# Side-chain chemistry of a minibinder against a RelE/ParE family toxin

The binding site on this type II toxin-antitoxin system RelE/ParE family toxin posed a problem of mixed chemistry. Hydrophobic side chains, which favor burial, lay beside acidic and polar groups, which are costly to remove from water without a replacement partner. All structures and binding changes described here were predicted computationally, not observed experimentally.

Target sequence: MLQIVFNKISAAEVSSIPTLEQLDLLGDFQVSESTLQTLDDARFGKMEKDGKILYRYVAKDYRIYFEVIEGKVIVHRVLHANSLNDFLFRTNISPTAGEDEILSQSKHFWKLIDEGKNASKA

Starting 78-residue minibinder: DADIIAEILLESLREFVEEEKKKNPGFNKKDFEKLKKYLKKKLEKIAKRYFPDDKDKSSYKFILKKLLKSLEKLFKKQ

Computed backbone of the complex, before any changes:
């Protein structure tokens, strides 16, 4: 199992989650090397832009966006699905198959990810 | 970091206990013991994940004990 690290932004996003959902998210979220290599678990996905690889984990109504850096899971953002609706056009889109592809094309989405990534540096 | 997760958990547990007492004006020790047992299962998964056993100060069993003791203090203070 890879070590999971939150930053100032993603930690604050977890803090805003109602307690029971927060406990489930933190308890259920775990990452193994084999999971990332195979992506056989439908909760996980991979997104790519300009040679950057971003992973996504689905926790019910939440999405955890992370990179793997030096063998560690660095969580950039923890976002509610509703906060992504502006990028997804409508709520009827499948949260896994269509969502990742649409978001990967959005400059605004990547700006959100970059904000989280920069917080990990500070 | 382990310290950040511990702070999040303590604050969330505090808010949860306060909300449960508001919803249940007759919230008693029997109700608290059922809640504690329920939360212990969830907290154990988190503690094993974020507080590995290879350091004395960070042992998940030690952290889990502190979290559960904090729950008892929160119940008694109200």
């Amino acid at each position: 199992m890879l070590q999971i690290v939150f930053n100032k932004i993603s930690a604050a996003e977890v803090s805003s989650i109602p307690t029971l959902e927060q406990l489930d998210l933190l308890g259920d979220f775990q990452v193994s090397e084999s999971t990332l290599q195979t992506l056989d678990d439908a909760r996980f996905g991979k997104m790519e832009k300009d040679g950057k690889i971003l992973y996504r984990y689905v926790a019910k109504d939440y999405r955890i966006y992370f990179e793997v850096i030096e063998g560690k899971v660095i969580v950039h953002r923890v976002l509610h699905a509703n906060s992504l609706n502006d990028f997804l056009f409508r709520t009827n889109i499948s949260p896994t198959a269509g969502e990742d592809e649409i978001l990967s094309q959005s400059k605004h989405f990547w700006k959100l990810i970059d904000e989280g990534k920069n917080a990990s540096k500070a | 970091d382990a310290d950040i997760i511990a702070e999040i958990l303590l604050e969330s547990l505090r808010e949860f206990v306060e909300e449960e007492k508001k919803k249940n004006p007759g919230f008693n020790k029997k109700d608290f013991e059922k809640l504690k047992k329920y939360l212990k299962k969830k907290l154990e998964k988190i503690a094993k994940r974020y507080f590995p056993d290879d350091k004395d100060k960070s042992s998940y069993k030690f952290i889990l004990k502190k979290l559960l003791k904090s729950l008892e203090k929160l119940f008694k203070k109200q």

The starting binder engaged the site through two helices. On helix 1, Ile5, Ile8, Ser12 and Phe16 met target Phe6, Ala11, Thr19, Leu20 and Gln22. On helix 2, Tyr38, Ile46, Arg49 and Tyr50 extended the packing from target Leu20 to Gln30 and onto Ile4 and Phe6, while Lys42 and Lys45 formed salt bridges with target Asp24 and Asp28, respectively. Each variant was made from and compared with the baseline, the best design up to that point. All substitutions refer to the binder.

## 1. Glu15Arg

For binding to the target, Glu15Arg was predicted to be beneficial. Glu15, on helix 1, had made no stable contact, whereas arginine hydrogen-bonded to the backbone of target Ser15 and Ile17. Its long side chain carries donors suited to backbone carbonyls, which glutamate lacks, and this probably explained the gain. The variant became the baseline.

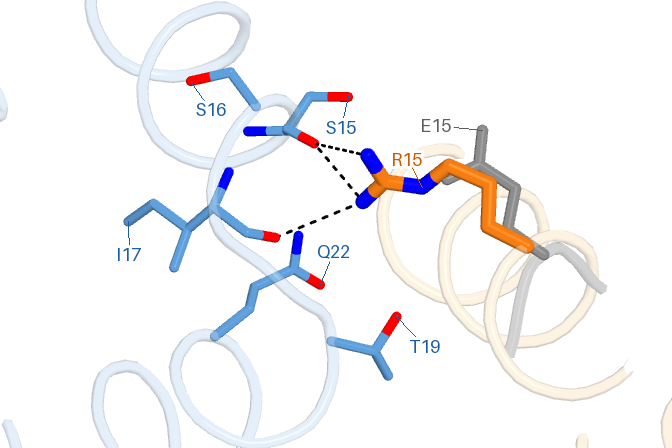
Glu15Arg near target Ser15, Ile17 and Thr19, with the old side chain in gray, the new one in orange and target residues in blue. Only one of the repeated predictions is pictured each time, with dashes for its possible hydrogen bonds; some don't hold up in repeat predictions, and the text doesn't count them.

## 2. Lys45Tyr

Lys45Tyr greatly reduced predicted target engagement. Lys45, on helix 2, had lain against target Gly27 and paired with Asp28. The uncharged tyrosine lost the salt bridge and only grazed Gly27, suggesting that a rigid ring was a poor replacement for a flexible cation here. Lysine was retained.

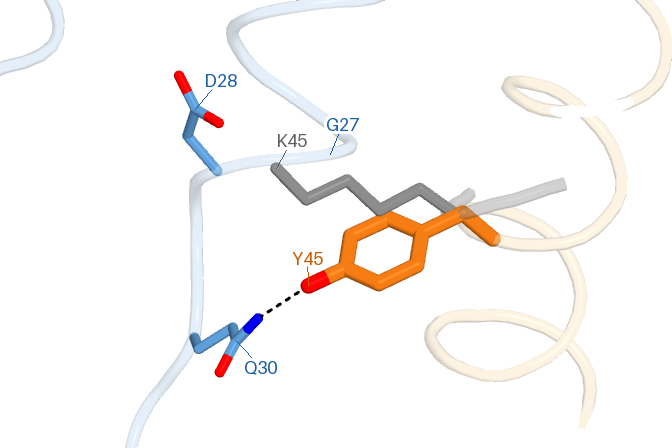
Lys45Tyr beside target Gly27, Asp28 and Gln30.

## 3. Arg49Asp/Tyr50Trp

When Arg49Asp/Tyr50Trp was applied to helix 2, predicted binding fell sharply. Arg49 had hydrogen-bonded to target Gln30 and the backbone of Leu26, Gly27 and Phe29; aspartate kept only the packing against Gln30. Trp50 preserved tyrosine's contacts with target Ile4, Phe6 and Leu26 and added backbone hydrogen bonds to Leu26 and Phe29.

Despite further gains elsewhere, binder Lys45 lost its salt bridge and Ile46 lost contact with target Leu23. An added negative charge near target Asp28 or the larger ring may have disturbed the fit, but their effects could not be separated. Neither was kept.

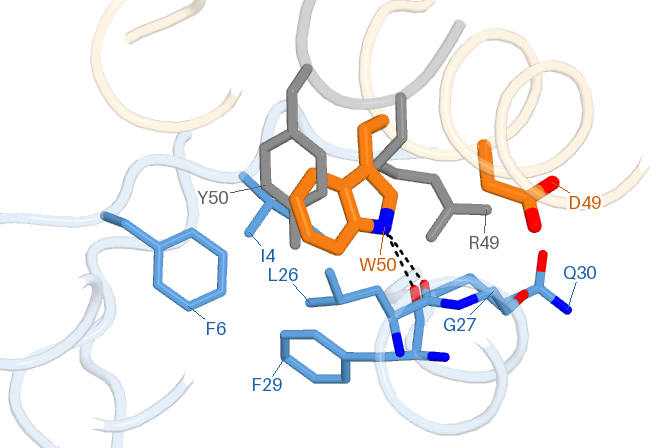
Arg49Asp/Tyr50Trp near target Ile4, Phe6, Leu26 and Gln30, with the old binder superimposed on the new pose.

## 4. Lys69Glu

With Lys69Glu, the complex was predicted to form about as readily as before. Neither residue at this helix 3 position made stable target contact, consistent with tolerance of the charge reversal. The baseline was unchanged.

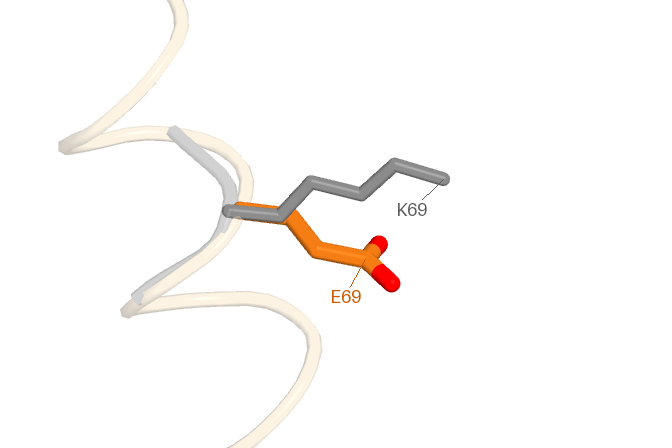
Lys69Glu, with no target residue close enough to be drawn.

## 5. Ser12Gly/Arg49Val

Ser12Gly/Arg49Val was essentially inconsequential for predicted binding. On helix 1, glycine preserved the backbone hydrogen bond to target Thr19 but gave up serine's packing there and its hydrogen bond to Gln22, which binder Ile8 now contacted. On helix 2, Val49 lost arginine's hydrogen bonds but still rested against target Gln30. These polar contacts therefore seemed dispensable, although opposing effects could have cancelled. The pair was not adopted.

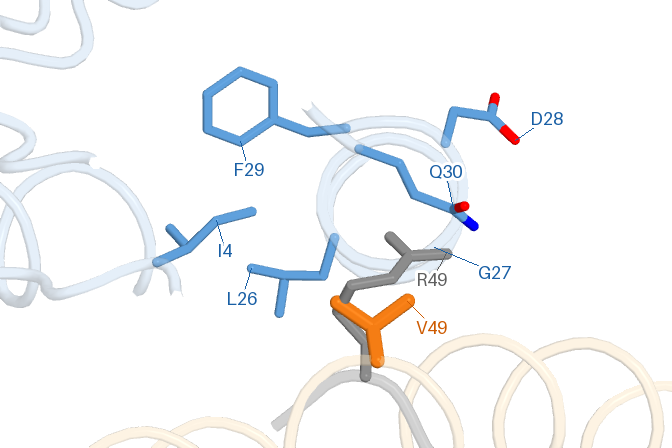
Arg49Val near target Leu26, Gly27, Phe29 and Gln30.

## 6. Tyr50Phe/Pro52Phe

Modelled engagement was lower with Tyr50Phe/Pro52Phe. Phe50 covered target Ile4, Phe6 and Leu26 as tyrosine had, and loop position 52 made no stable contact before or after. Binder Arg49, however, lost its hydrogen bond to the backbone of target Leu26. Removing either the hydroxyl or the conformationally restrictive proline might have unsettled the end of helix 2. Both original residues were retained.

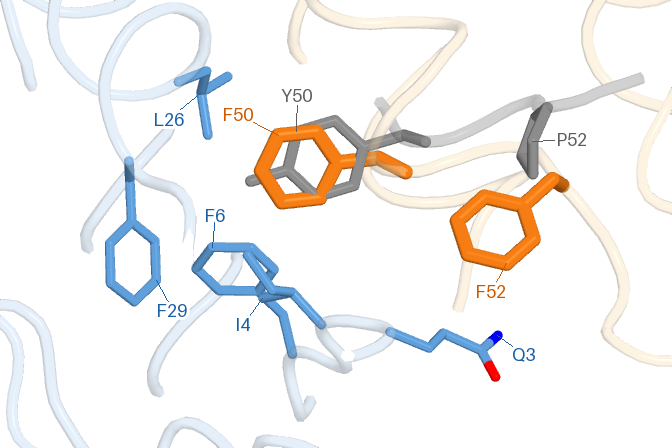
Tyr50Phe/Pro52Phe near target Ile4, Phe6, Leu26 and Phe29.

## 7. Phe16Tyr/Pro52Phe

Introducing Phe16Tyr/Pro52Phe lowered predicted binding. On helix 1, Tyr16 kept phenylalanine's packing against target Thr19 and Leu20, while Phe52 again had no stable partner. Binder Leu9 and Tyr50 gained contacts with target Leu26, but Arg15 lost its bond to target Ser15, and Tyr38 its packing on target Leu20. The decline may have reflected these losses, though it could not be assigned to either substitution. The pair was discarded.

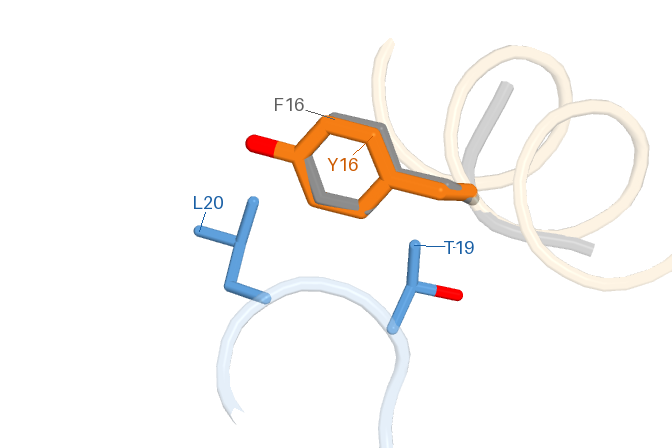
Phe16Tyr beside target Thr19 and Leu20.

## 8. Phe16Tyr/Lys45Arg

The Phe16Tyr/Lys45Arg variant was expected to form the complex about as readily as the baseline. Tyr16 again retained its packing. Arg45 reproduced lysine's contacts with target Gly27 and Asp28 and added a hydrogen bond to the Gly27 backbone. Preserving an aromatic ring and a positive charge apparently sufficed, but the baseline was not replaced.

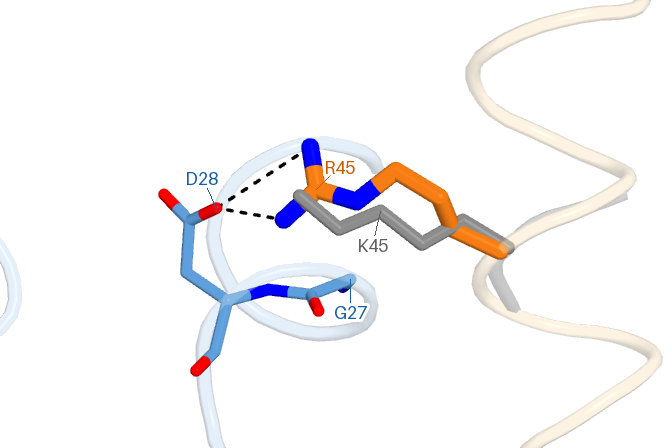
Lys45Arg beside target Gly27 and Asp28.

## 9. Leu9Asn

For predicted binding, Leu9Asn was severely harmful. Both residues at this helix 1 position only brushed target Gln22, Leu23 and Leu26, so the direct contacts did not explain the loss. A polar amide may have been costly to bury beside the leucines, or may have supported the helix less well. Leucine was retained.

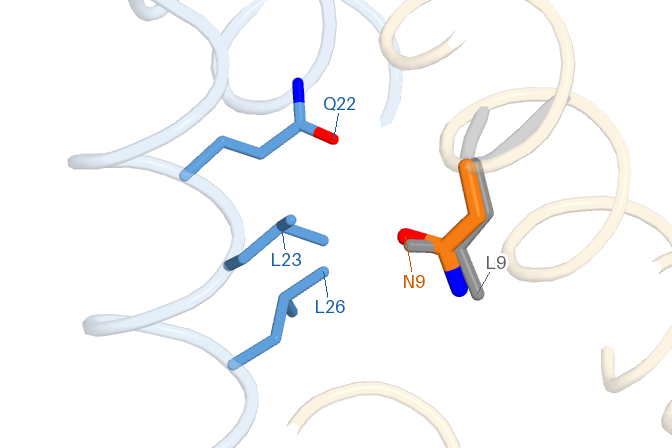
Leu9Asn near target Gln22, Leu23 and Leu26.

## 10. Lys45Ile

Lys45Ile reduced computed engagement relative to the baseline. Isoleucine still packed against target Gly27 but could not form the Asp28 salt bridge, and binder Tyr38 lost contact with target Leu20. Together with the tyrosine and arginine variants, this suggested that position 45 needed positive charge as well as packing. The substitution was not kept.

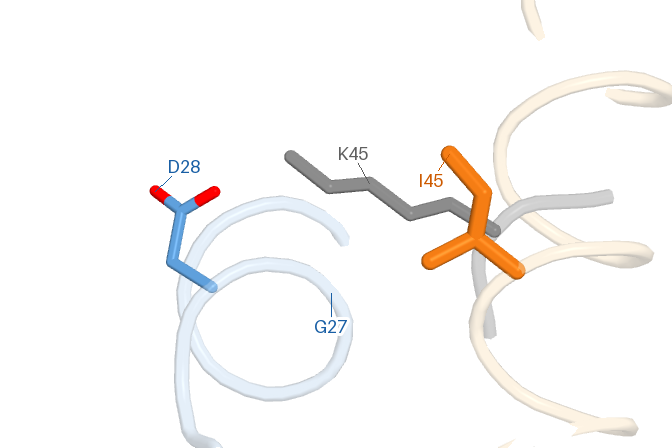
Lys45Ile beside target Gly27 and Asp28.

## 11. Ser12Thr

Once Ser12Thr was applied, predicted binding dropped steeply. Threonine kept the hydrogen bond to target Gln22 and packed against Thr19 and Gln22, but the backbone hydrogen bond to Thr19 disappeared, as did the bond from binder Arg49 to target Leu26. Since glycine had preserved the Thr19 bond, the extra methyl group plausibly obstructed a close approach. Serine remained.

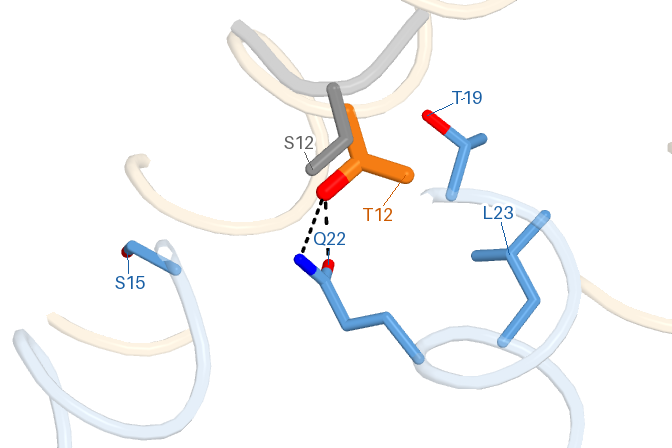
Ser12Thr among target Ser15, Thr19, Gln22 and Leu23.

## 12. Arg15Ser

With Arg15Ser, the complex was predicted to form far less readily. The hydrogen bonds to the backbone of target Ser15 and Ile17 vanished, presumably because serine was too short. The earlier gain thus appeared to depend on arginine's reach and donors, beyond the mere removal of glutamate. Arginine was retained.

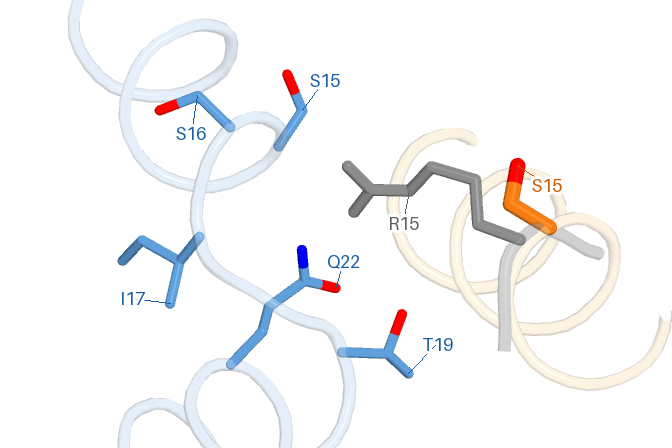
Arg15Ser near target Ser15, Ile17 and Thr19.

## 13. Ile46Met

Ile46Met was predicted to be strongly detrimental to binding. Ile46, on helix 2, had packed against target Leu23 and Leu26; methionine contacted Leu26 and Gly27 instead. Binder Lys45 lost both Gly27 and Asp28 as partners, and Tyr38 lost target Leu20, although Arg49 and Tyr50 made new contacts. The longer, unbranched side chain seemed to have shifted the helix, and it was not adopted.

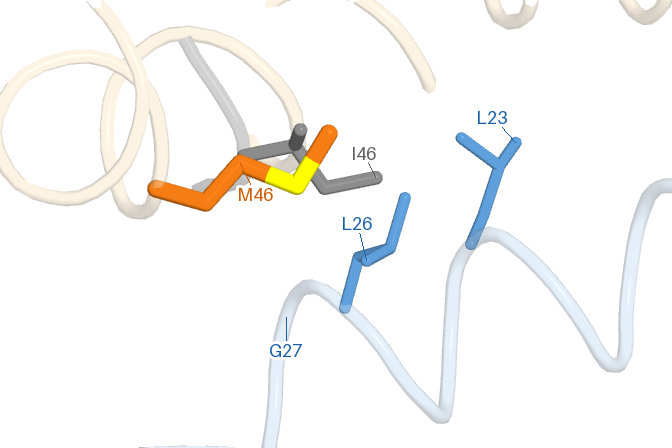
Ile46Met near target Leu23, Leu26 and Gly27.

## 14. Ile46Val/Arg49Val

Predicted engagement improved with Ile46Val/Arg49Val. Val46 maintained contact with target Leu23 and Leu26, while Val49 surrendered arginine's hydrogen bonds but stayed against Gln30. Binder Lys42 gained packing on target Leu20. The smaller side chains may have let helix 2 seat more snugly, though neither was tested alone. This variant became the baseline.

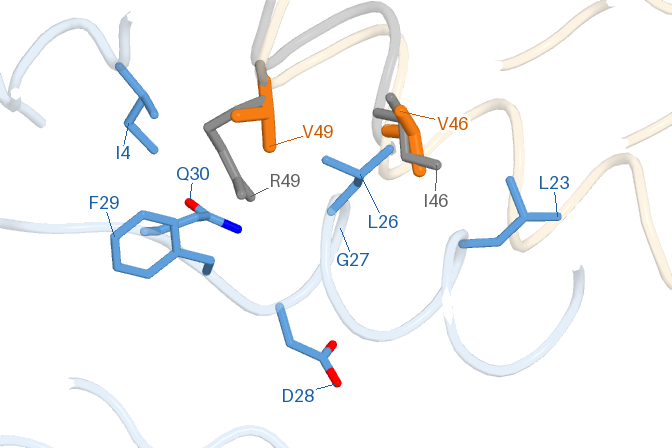
Ile46Val/Arg49Val near target Leu23, Leu26 and Gln30.

## 15. Leu35Ile

When Leu35Ile was introduced, predicted binding stayed roughly level. Neither isomer at this helix 2 position made stable target contact, and the exchange conserved size and hydrophobicity. The baseline stood.

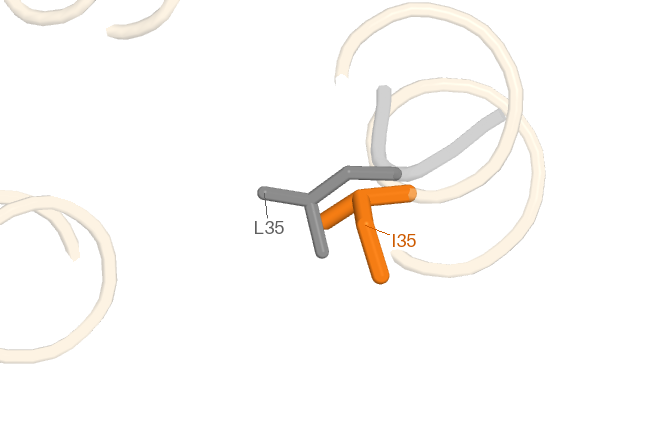
Leu35Ile, with no target residue near enough to be shown.

## 16. Ile4Val/Pro52Phe

With Ile4Val/Pro52Phe, the complex was expected to form about as readily as before. Binder Ile4, on helix 1, had only grazed target Ala11; valine instead packed on the target's C-terminal Ala122. Phe52 still lacked a stable partner, and binder Tyr50 gained a hydrogen bond to the backbone of target Leu26. Pro52Phe was therefore not invariably accompanied by a decline, but the pair was not carried forward.

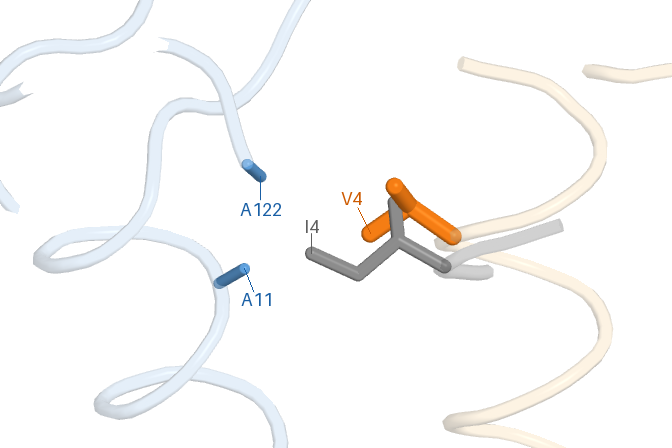
Binder Ile4Val near target Ala11 and Ala122.

## What the predictions favored

The best design overall was variant 14, carrying Glu15Arg/Ile46Val/Arg49Val. Its predicted binding was far better than that of the starting design, and its interface was modelled with confidence.

Final sequence: DADIIAEILLESLRRFVEEEKKKNPGFNKKDFEKLKKYLKKKLEKVAKVYFPDDKDKSSYKFILKKLLKSLEKLFKKQ

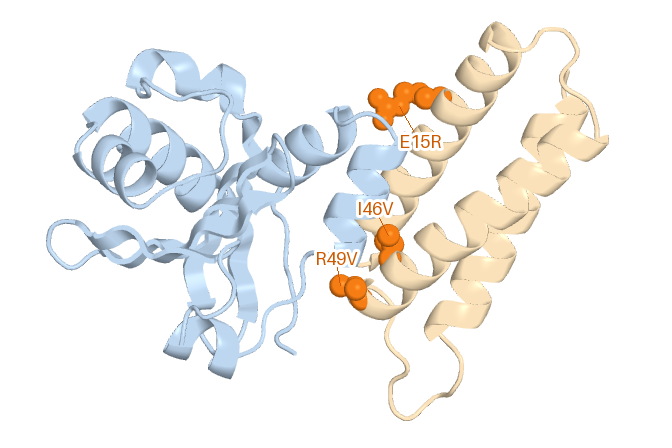
The whole final complex, with the target in pale blue, the binder in pale orange and side chains differing from the start as orange spheres.

On helix 1, the predictions favored a long hydrogen-bond donor, arginine, at position 15 to reach the backbone of target Ser15 and Ile17. They also favored a very small residue at 12 beside target Thr19, leucine at 9 and an aromatic ring at 16 over target Leu20. Binder Ile5 and Ile8, never varied, supplied further packing.

On helix 2, they favored a cation at 45 for target Asp28 and compact, branched hydrophobes at 46 and 49 against target Leu23, Leu26 and Gln30. Tyrosine remained preferred at 50, against target Ile4, Phe6 and Leu26, although its replacements were tested only in pairs. Binder Tyr38, Lys42 and Leu43, also unvaried, covered target Leu20 and Leu23, with Lys42 bridging to Asp24.

The changes to avoid, according to the predictions, were polarity at binder position 9, added bulk at 12, a short side chain at 15, loss of charge at 45 and a longer side chain at 46.